A phenylalanine at the end of a helix is the landmark of this site on a bacterial DUF5615 domain-containing protein. The binder, an antibody Fv, meets its ring with both chains and reaches over to the neighbouring loops and strand.

Target sequence: MTPPKLYLDEDVDPLLAKVLRDRGYDVIAIHEIGQKSLRDREQLEFAINHGRAFLTHNVKHFVQLAQEYVTFQRPHFGIIVSNHLVFKELLRRTLRLLHQQSAENLRNQLIWLHNYK

Starting Fv: VH: QVQLVQSGAEVKKPGASVKVSCKASGYTFTNSAIHWVRQAPGQGLEWMGTIIPSSGKTNYAQKFQGRVSMTRDTSTSTVYMELSSLRYEDTAVYYCARQFLFTEEGGNLRFYYAIDYWGQGTLVTVSS VL: QSVLTQPASVSGSPGQSITISCTGTSSDDSALEFVSWYQQHPGKAPKLMIYEVSKRPSGVSSRFSGSKSGNTASLTISGLQAEDEADYYCFSGGENWTYVFGGGTKLTVL

Structure prediction before any mutation:
């Protein structure tokens, strides 16, 4: 099964992208690509245009945006939400998610990172 | 049990406005979207627009932009569709219809991509 | 926005199988990914028969099935019965966050 490719929102520690790439995963952080003040939908569309699941700590806004996408049949490669975590825990849960989930399994899903404690 | 109950039939003159209500019951109102679909006599179904009750966000078919407004009242679990500047060709049955958006399964949201329940319809007749 | 083209009518005899097509014009690969089908008897609100191409809601007879190939979705009704006589509509997402219904197909059971 194809592993997910990730795009990290600006509120996610960009060190996560570097560490996950060292482990062989395909991860990009907005901090690494000349970030602009994109609105929530534009950020998600960037991830979609690059075939990437979107990881964010902005839980409320992206749960609402996921509802808009399902309502209007707009596909995406997955939305992963989490409260802020100490880095060690963020890394551990994200690695578990990446180990357990294929890109196909994440498609059009909203996933809570706390379920990977 | 899921129910969508619409307001009664209306007769309006050209140039007037109509506001149709749709009261939802039997489910969590904010876990759904409400679509408005009309059907002119002898014609097919025509999607007009959608409202997401949790946020109040809307999107409308281009044909109705500027003439349609969809709102909701979460305290009464009711959505409204208002169509202004009525013309004879707006004579139709107007339906509200629910799309149940998600359930929680295994700690994730499982999304649904279909309209599963319809109101009884509201006939709006535009005549002089 | 995609146009969804359905035949104006189809007919079949009791016990036969019939198929109703729904063809999009969009080059969008996802245009029919979530297609749904609605049955409407005269004077009644539409009823969901198939969603997400091939899924059947609880309470809908297994005689109804759905599929797609390329930009054409199909509703198949096997073991045709008199009660199946109705109008059938496909429904899918369109351009710019919109929706479109097919023009409808009148099924006559002879």
């Amino acid at each position: 099964m194809t592993p997910p490719k990730l795009y990290l929102d600006e509120d996610v520690d960009p060190l996560l992208a570097k560490v996950l790439r060292d482990r062989g995963y395909d991860v990009i952080a907005i901090h690494e690509i000349g970030q602009k003040s994109l609105r929530d939908r534009e950020q998600l569309e960037f991830a979609i245009n690059h075939g990437r699941a979107f990881l964010t700590h902005n839980v409320k806004h992206f749960v609402q945006l996921a509802q808009e996408y399902v309502t209007f049949q707009r596909p995406h490669f997955g939305i992963i939400v989490s409260n802020h975590l100490v880095f060690k825990e963020l890394l551990r849960r994200t690695l578990r998610l990446l180990h357990q989930q294929s890109a196909e399994n994440l498609r059009n899903q909203l996933i809570w990172l706390h379920n990977y404690k | 049990q899921v129910q969508l109950v619409q307001s009664g039939a209306e007769v309006k003159k050209p140039g007037a406005s109509v506001k149709v209500s749709c009261k939802a019951s039997g489910y969590t109102f904010t876990n759904s979207a409400i679509h408005w679909v009309r059907q002119a006599p002898g014609q097919g179904l025509e999607w007009m627009g959608t409202i997401i009750p949790s946020s109040g966000k809307t999107n409308y078919a281009q044909k109705f932009q500027g003439r349609v407004s969809m709102t909701r009242d979460t305290s009464t679990s009711t959505v409204y569709m208002e169509l202004s500047s009525l013309r004879y060709e707006d004579t139709a049955v107007y339906y509200c219809a629910r799309q149940f958006l998600f359930t929680e399964e295994g700690g994730n949201l499982r999304f649904y991509y279909a309209i599963d329940y319809w109101g009884q319809g509201t006939l709006v007749t535009v005549s002089s | 926005q995609s146009v969804l083209t359905q035949p104006a009518s189809v007919s079949g005899s009791p016990g036969q199988s019939i198929t109703i097509s729904c063809t999009g014009t969009s080059s969008d690969d996802s245009a029919l990914e979530f297609v749904s089908w609605y049955q409407q008897h005269p004077g009644k609100a539409p009823k969901l028969m198939i969603y997400e191409v091939s899924k059947r809601p609880s309470g809908v007879s297994s005689r109804f099935s759905g599929s797609k190939s390329g930009n054409t979705a199909s509703l198949t009704i096997s073991g045709l019965q008199a009660e199946d006589e109705a109008d059938y509509y496909c429904f899918s997402g369109g351009e710019n966050w919109t929706y479109v219904f097919g023009g409808g197909t009148k099924l006559t059971v002879l």

Every structure and outcome here reflects how a predictive model sees the interface, and none comes from an experiment. Numbering runs sequentially along each chain, following no antibody scheme.

At the start, heavy-chain Thr50 and Asn59 and light-chain Trp97 and Tyr99 surround that ring, the target's Phe72. CDR-H3 spans from target Val70 and Thr71 on the helix to the strand at Gln109 to Ile111. Each design is made from the baseline, the best design so far, and compared with it.

## Design 1: heavy-chain 113

Mutating heavy-chain tyrosine 113 to phenylalanine is predicted to be strongly deleterious. This CDR-H3 tyrosine lies against target Val70 and Gln73, and without its hydroxyl the Fv can no longer be placed reliably. Phenylalanine keeps the ring, so the starting contacts do not explain so large a loss.

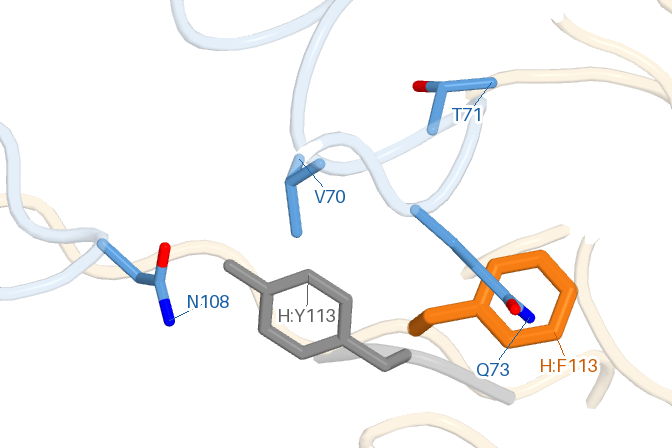
Heavy-chain tyrosine 113 (gray) to phenylalanine (orange), with target Val70, Thr71, Gln73 and Asn108 in blue. Dashes in these pictures mark polar contacts in a single prediction; some don't hold up in repeat predictions, and the text doesn't count them.

## Design 2: heavy-chain 102

Changing heavy-chain phenylalanine 102 to tryptophan gives a poorer predicted binder. Either ring at this CDR-H3 position rests on target Gln67. The larger indole finds no new partner and may simply be harder to accommodate.

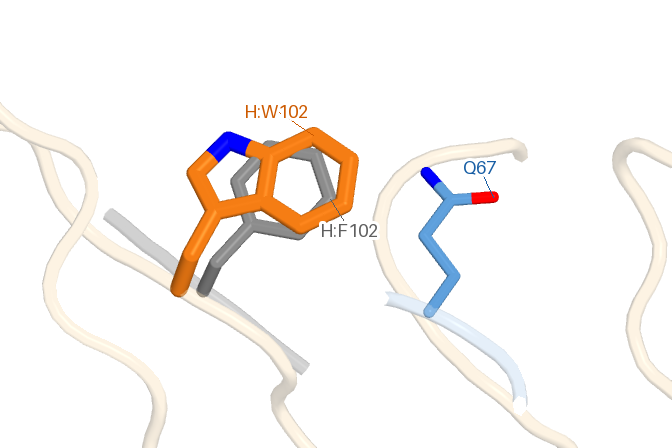
Heavy-chain phenylalanine 102 to tryptophan, beside target Gln67.

## Design 3: heavy-chain 30 and 99, light-chain 93

Together, heavy-chain threonine 30 to valine, heavy-chain glutamine 99 to arginine and light-chain glycine 93 to isoleucine make a far poorer predicted binder, with no dependable pose. In the baseline, the threonine only grazes target Gln67, the glutamine hydrogen-bonds to the backbone of target Val70, and the glycine's backbone bonds to target Gln73. Bulkier side chains could disrupt those close polar contacts, but no single mutation can be blamed.

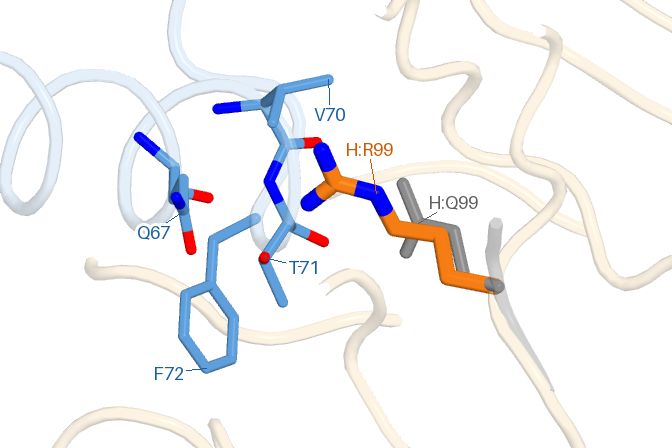
Heavy-chain glutamine 99 to arginine, laid onto the baseline's pose, with target Gln67, Val70, Thr71 and Phe72.

## Design 4: light-chain 30

Light-chain serine 30 to arginine is predicted to be neutral. The CDR-L1 serine has no consistent partner, whereas the arginine reaches target Arg107. Repulsion between the like charges may cancel the value of that contact, and the serine stays.

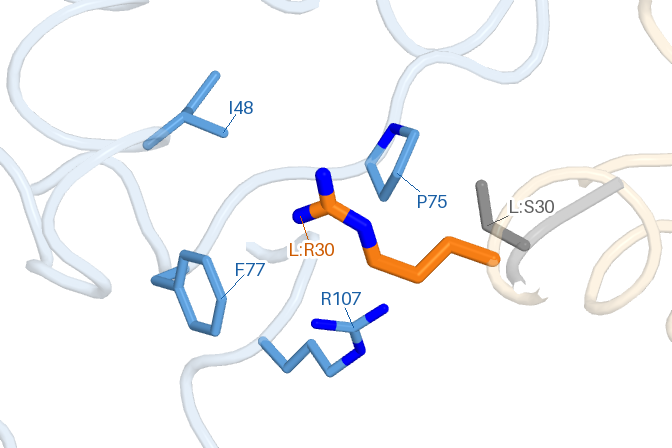
Light-chain serine 30 to arginine, with target Ile48, Pro75, Phe77 and Arg107.

## Design 5: heavy-chain 112

The mutation of heavy-chain tyrosine 112 to arginine is predicted to be deleterious. Both residues merely brush target Val70, but heavy-chain Phe102 loses its contact with target Gln67. This suggests an indirect effect through the shape of CDR-H3, which holds both heavy-chain positions.

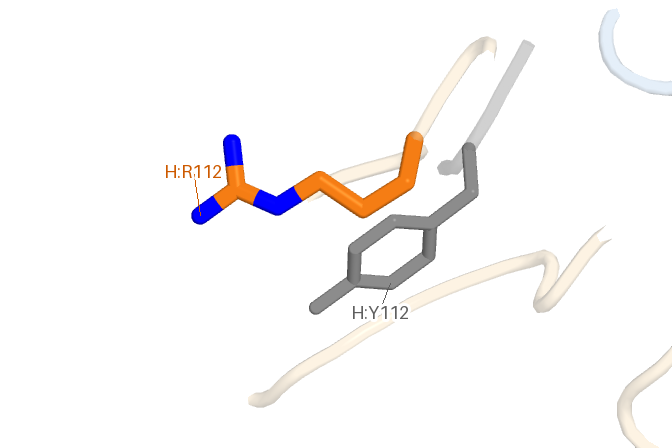
Heavy-chain tyrosine 112 to arginine, with no target residue near enough to show.

## Design 6: heavy-chain 30

Changing heavy-chain threonine 30 to arginine leaves predicted binding about the same. Old and new residues alike skim target Gln67 from CDR-H1, so the added length and charge appear to find no use. The starting Fv remains the baseline.

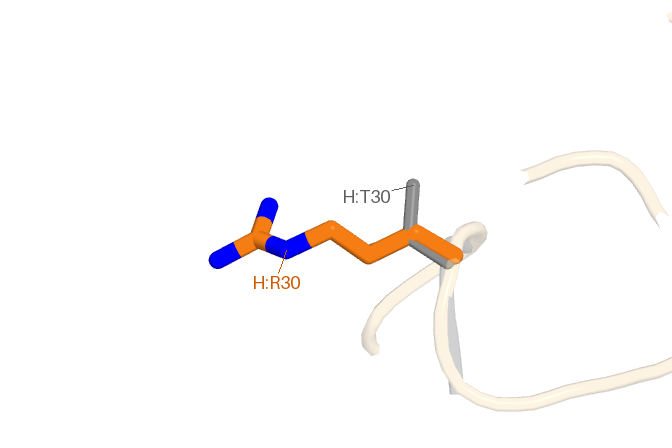
Heavy-chain threonine 30 to arginine, with no target residue in range.

## Design 7: heavy-chain 52 and 109, light-chain 99

Combining heavy-chain isoleucine 52 to lysine, heavy-chain leucine 109 to phenylalanine and light-chain tyrosine 99 to phenylalanine is predicted to be strongly deleterious. No trustworthy pose emerges, leaving only the old contacts to read. The isoleucine sits against target Glu68 and Thr71, the leucine pairs backbone to backbone with target Leu110, and the tyrosine contacts target Thr71 through Gln73. With helix and strand contacts altered at once, the cause cannot be assigned.

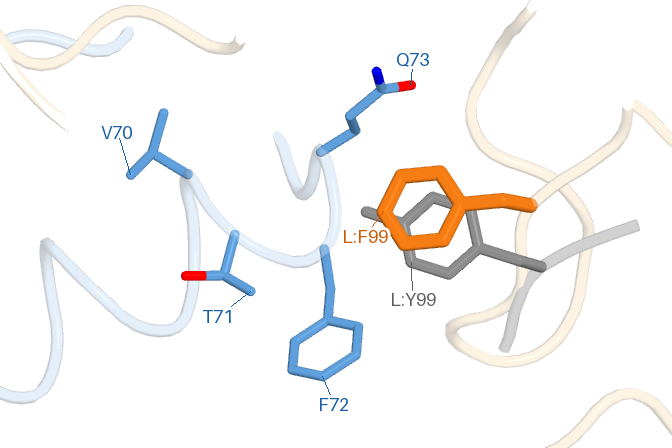
Light-chain tyrosine 99 to phenylalanine, with target Val70, Thr71, Phe72 and Gln73.

## Design 8: light-chain 99

On its own, light-chain tyrosine 99 to phenylalanine is predicted to be beneficial, and it enters the baseline. This CDR-L3 ring keeps touching target Phe72 and Gln73 but lets go of Thr71, including a hydrogen bond to its backbone. Meanwhile, heavy-chain Tyr113 gains a hydrogen bond to the backbone of target Asn108, and light-chain Phe34 meets the same asparagine.

Giving up one hydrogen bond may let the wider interface settle better. The loss in design 7 therefore seems to involve its heavy-chain mutations.

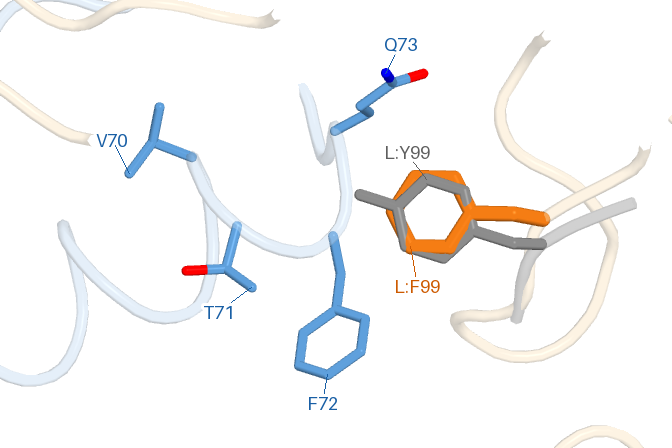
Light-chain tyrosine 99 to phenylalanine, beside target Val70 through Gln73.

## Design 9: heavy-chain 57 and 112, light-chain 94

Heavy-chain lysine 57 to threonine, heavy-chain tyrosine 112 to lysine and light-chain glycine 94 to alanine yield a better predicted binder, and all are carried forward. The CDR-H2 threonine still touches target Glu68, though the salt bridge is gone. The new lysine remains marginal to target Val70, while the alanine's backbone hydrogen-bonds to target Arg74, which the baseline's glycine only grazes.

CDR-H3 contacts also shift. Heavy-chain Arg110 meets target Gln109, the backbone of heavy-chain Phe111 bonds to that glutamine, and heavy-chain Leu101 trades target Thr71 for Gln67. Heavy-chain Phe102 leaves target Gln67, and heavy-chain Asn108 loses its bond to target Asn115. A closer fit to the strand may help, but the credit belongs to the mutations as a set.

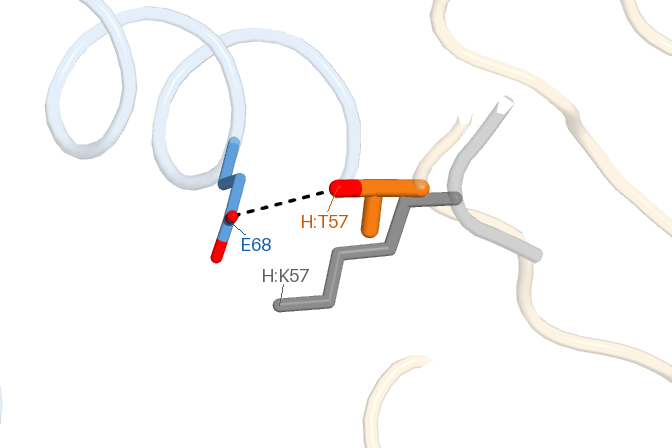
Heavy-chain lysine 57 to threonine, beside target Glu68.

## Design 10: heavy-chain 99 and 112, light-chain 34

With heavy-chain glutamine 99 to glutamate, heavy-chain lysine 112 to glycine and light-chain phenylalanine 34 to tyrosine, the Fv is a much poorer predicted binder. The glutamate touches target Thr71 but lacks the hydrogen bond to the Val70 backbone. The glycine has no steady contact, and the tyrosine keeps target Gln73 while losing Asn108.

Heavy-chain Ala33 and Leu101 also lose contacts with the helix, and new backbone bonds to target Gln67 and Asn115 do not compensate. A charged glutamate cannot donate a hydrogen bond to a carbonyl as glutamine can, which is one plausible cause among these mutations.

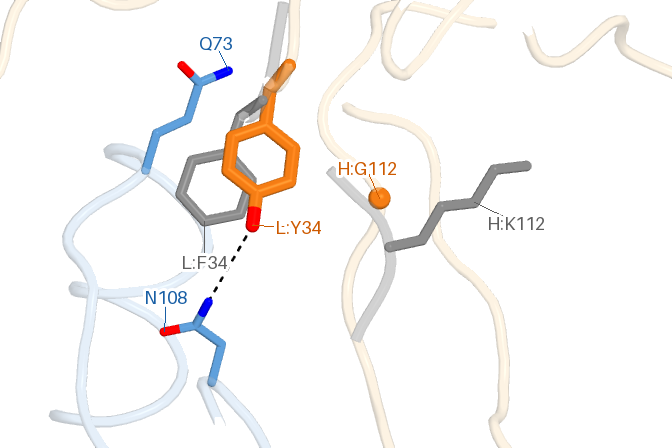
Light-chain phenylalanine 34 to tyrosine and heavy-chain lysine 112 to glycine, with target Gln73 and Asn108.

## Design 11: heavy-chain 113

On the present baseline, heavy-chain tyrosine 113 to phenylalanine is predicted to be deleterious. The ring still meets target Val70 and Gln73, but its contact and hydrogen bond with target Asn108 disappear. Light-chain Glu33 loses its bond to that asparagine too, as does light-chain Ala94 to target Arg74. The hydroxyl probably helps organize this polar patch, which would also fit design 1.

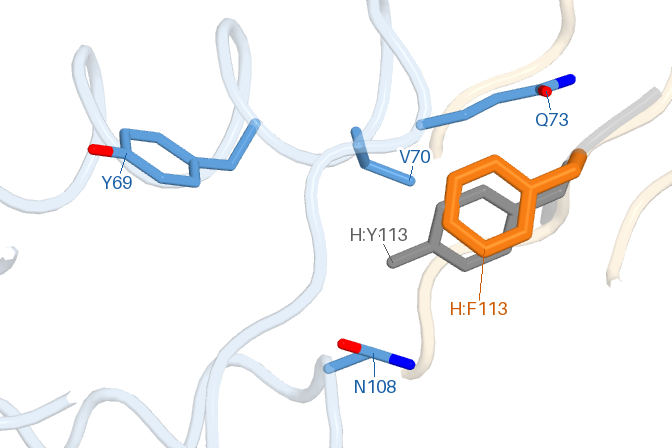
Heavy-chain tyrosine 113 to phenylalanine, with target Tyr69, Val70, Gln73 and Asn108.

## Design 12: light-chain 99

Reverting light-chain phenylalanine 99 to tyrosine produces a far poorer predicted binder. The hydrogen bond to the target's Thr71 backbone returns, and CDR-H3 adds contacts with target Leu110 and Ile111. However, heavy-chain Phe111 and Tyr113 lose their bonds to target Gln109 and Asn108, and heavy-chain Thr57 leaves target Glu68. As design 8 suggests, satisfying this hydroxyl seems to cost more useful interactions elsewhere.

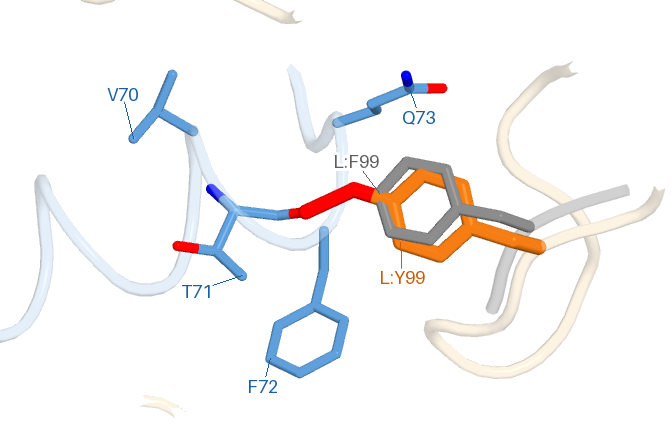
Light-chain phenylalanine 99 to tyrosine, with target Val70, Thr71, Phe72 and Gln73.

## Design 13: heavy-chain 102

Heavy-chain phenylalanine 102 to glutamate is predicted to be deleterious. Neither residue holds a steady target contact in this background, yet heavy-chain Arg110 and Phe111 both lose target Gln109. Contacts gained with target Thr71 and Ile111 do not make up for it. Replacing a ring with a charge may alter how CDR-H3 presents its other residues.

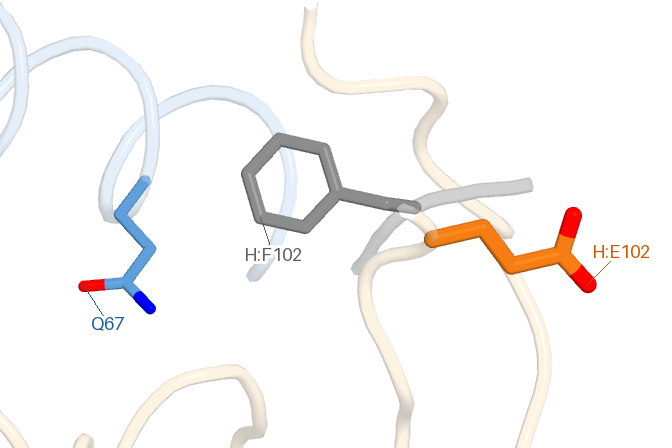
Heavy-chain phenylalanine 102 to glutamate, with target Gln67.

## Design 14: heavy-chain 30

Trimming heavy-chain threonine 30 to glycine is predicted to be neutral, so the baseline stands. Contact with target Gln67 is faint either way. Since arginine also makes little difference here, the side chain seems to contribute little.

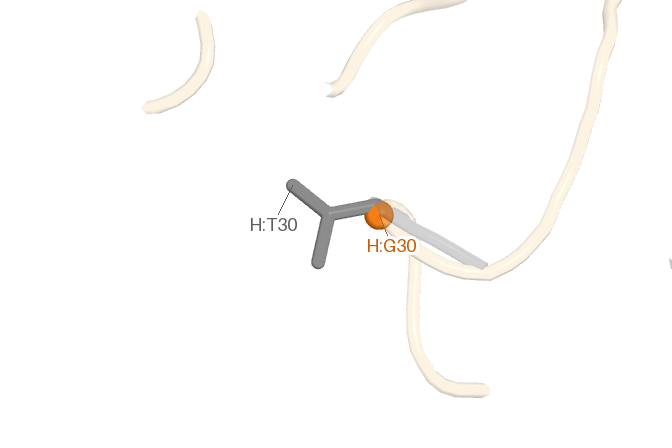
Heavy-chain threonine 30 to glycine, with no target residue close enough to draw.

## Design 15: light-chain 93

Mutating light-chain glycine 93 to proline gives a better predicted binder, which becomes the baseline. The glycine's backbone hydrogen bond to target Gln73 gives way to the proline nestling against that residue. Heavy-chain Gln99 and Leu101 regain target Thr71, and heavy-chain Asn108 bonds to target Asn115, although heavy-chain Thr57 leaves target Glu68. Proline restricts the backbone and may hold CDR-L3 in a shape that suits the site.

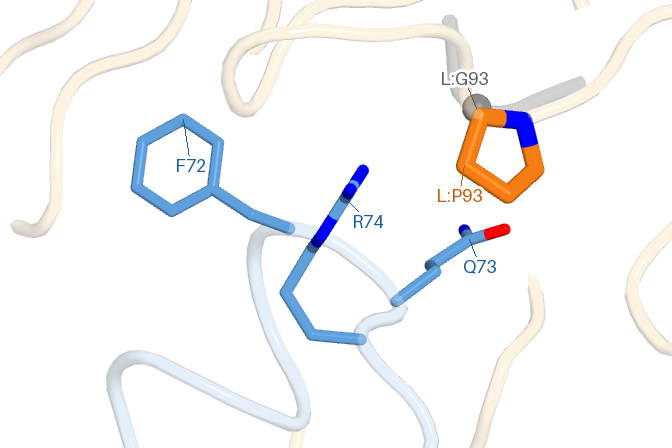
Light-chain glycine 93 to proline, with target Phe72, Gln73 and Arg74.

## Design 16: heavy-chain 50, 109 and 113

The heavy-chain mutations threonine 50 to asparagine, leucine 109 to tyrosine and tyrosine 113 to phenylalanine are together predicted to be strongly deleterious, leaving the pose uncertain. In the baseline, the threonine touches target Phe72, the leucine touches target Leu110, and the tyrosine bonds to the backbone of target Asn108. The mutation at 113 is unfavorable alone and probably contributes, while the other two are untested separately.

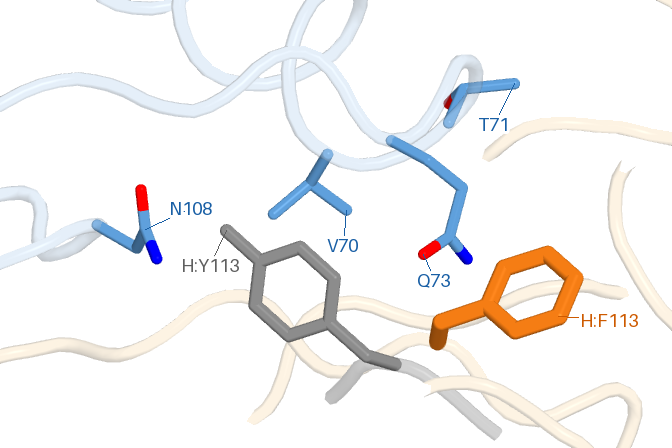
Heavy-chain tyrosine 113 to phenylalanine, with target Val70, Thr71, Gln73 and Asn108.

## The resulting Fv

Design 15 is the best overall, a far better predicted binder than the starting Fv, with a confidently modelled interface. Its heavy chain carries lysine 57 to threonine and tyrosine 112 to lysine. Its light chain carries glycine 93 to proline, glycine 94 to alanine and tyrosine 99 to phenylalanine.

Final Fv: VH: QVQLVQSGAEVKKPGASVKVSCKASGYTFTNSAIHWVRQAPGQGLEWMGTIIPSSGTTNYAQKFQGRVSMTRDTSTSTVYMELSSLRYEDTAVYYCARQFLFTEEGGNLRFKYAIDYWGQGTLVTVSS VL: QSVLTQPASVSGSPGQSITISCTGTSSDDSALEFVSWYQQHPGKAPKLMIYEVSKRPSGVSSRFSGSKSGNTASLTISGLQAEDEADYYCFSPAENWTFVFGGGTKLTVL

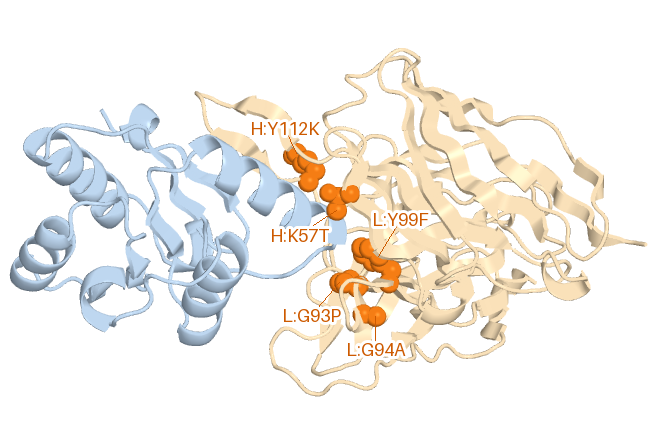
The final complex, with the target in pale blue, the Fv in pale orange and side chains that differ from the start as orange spheres.

## What this target wants

The predictions favor aromatic and nonpolar side chains around target Phe72 and Gln73: light-chain Phe34, Pro93, Trp97 and Phe99. Single mutations support Pro93 and Phe99, while the others rest on modelled contacts. Along the helix, heavy-chain Ala33, Ile52 and Leu101 cover target Thr71, and heavy-chain Gln99 offers a neutral hydrogen-bond donor to the target's Val70 backbone.

Toward the strand, they favor a tyrosine at heavy-chain 113, bonded to the backbone of target Asn108. Heavy-chain Phe111 bridges helix and strand, and the acidic light-chain Glu33 pairs with target Arg107. Heavy-chain 30 and light-chain 30 tolerate the single mutations tried.

The predictions argue against a hydroxyl on the ring at light-chain 99, and against removing the one at heavy-chain 113. They also disfavor tryptophan or glutamate at heavy-chain 102, and arginine at heavy-chain 112, although lysine there is part of a beneficial set. Charges at heavy-chain 52 or 99 and aromatic rings at heavy-chain 109 deserve caution too, though they are tested only within deleterious combinations.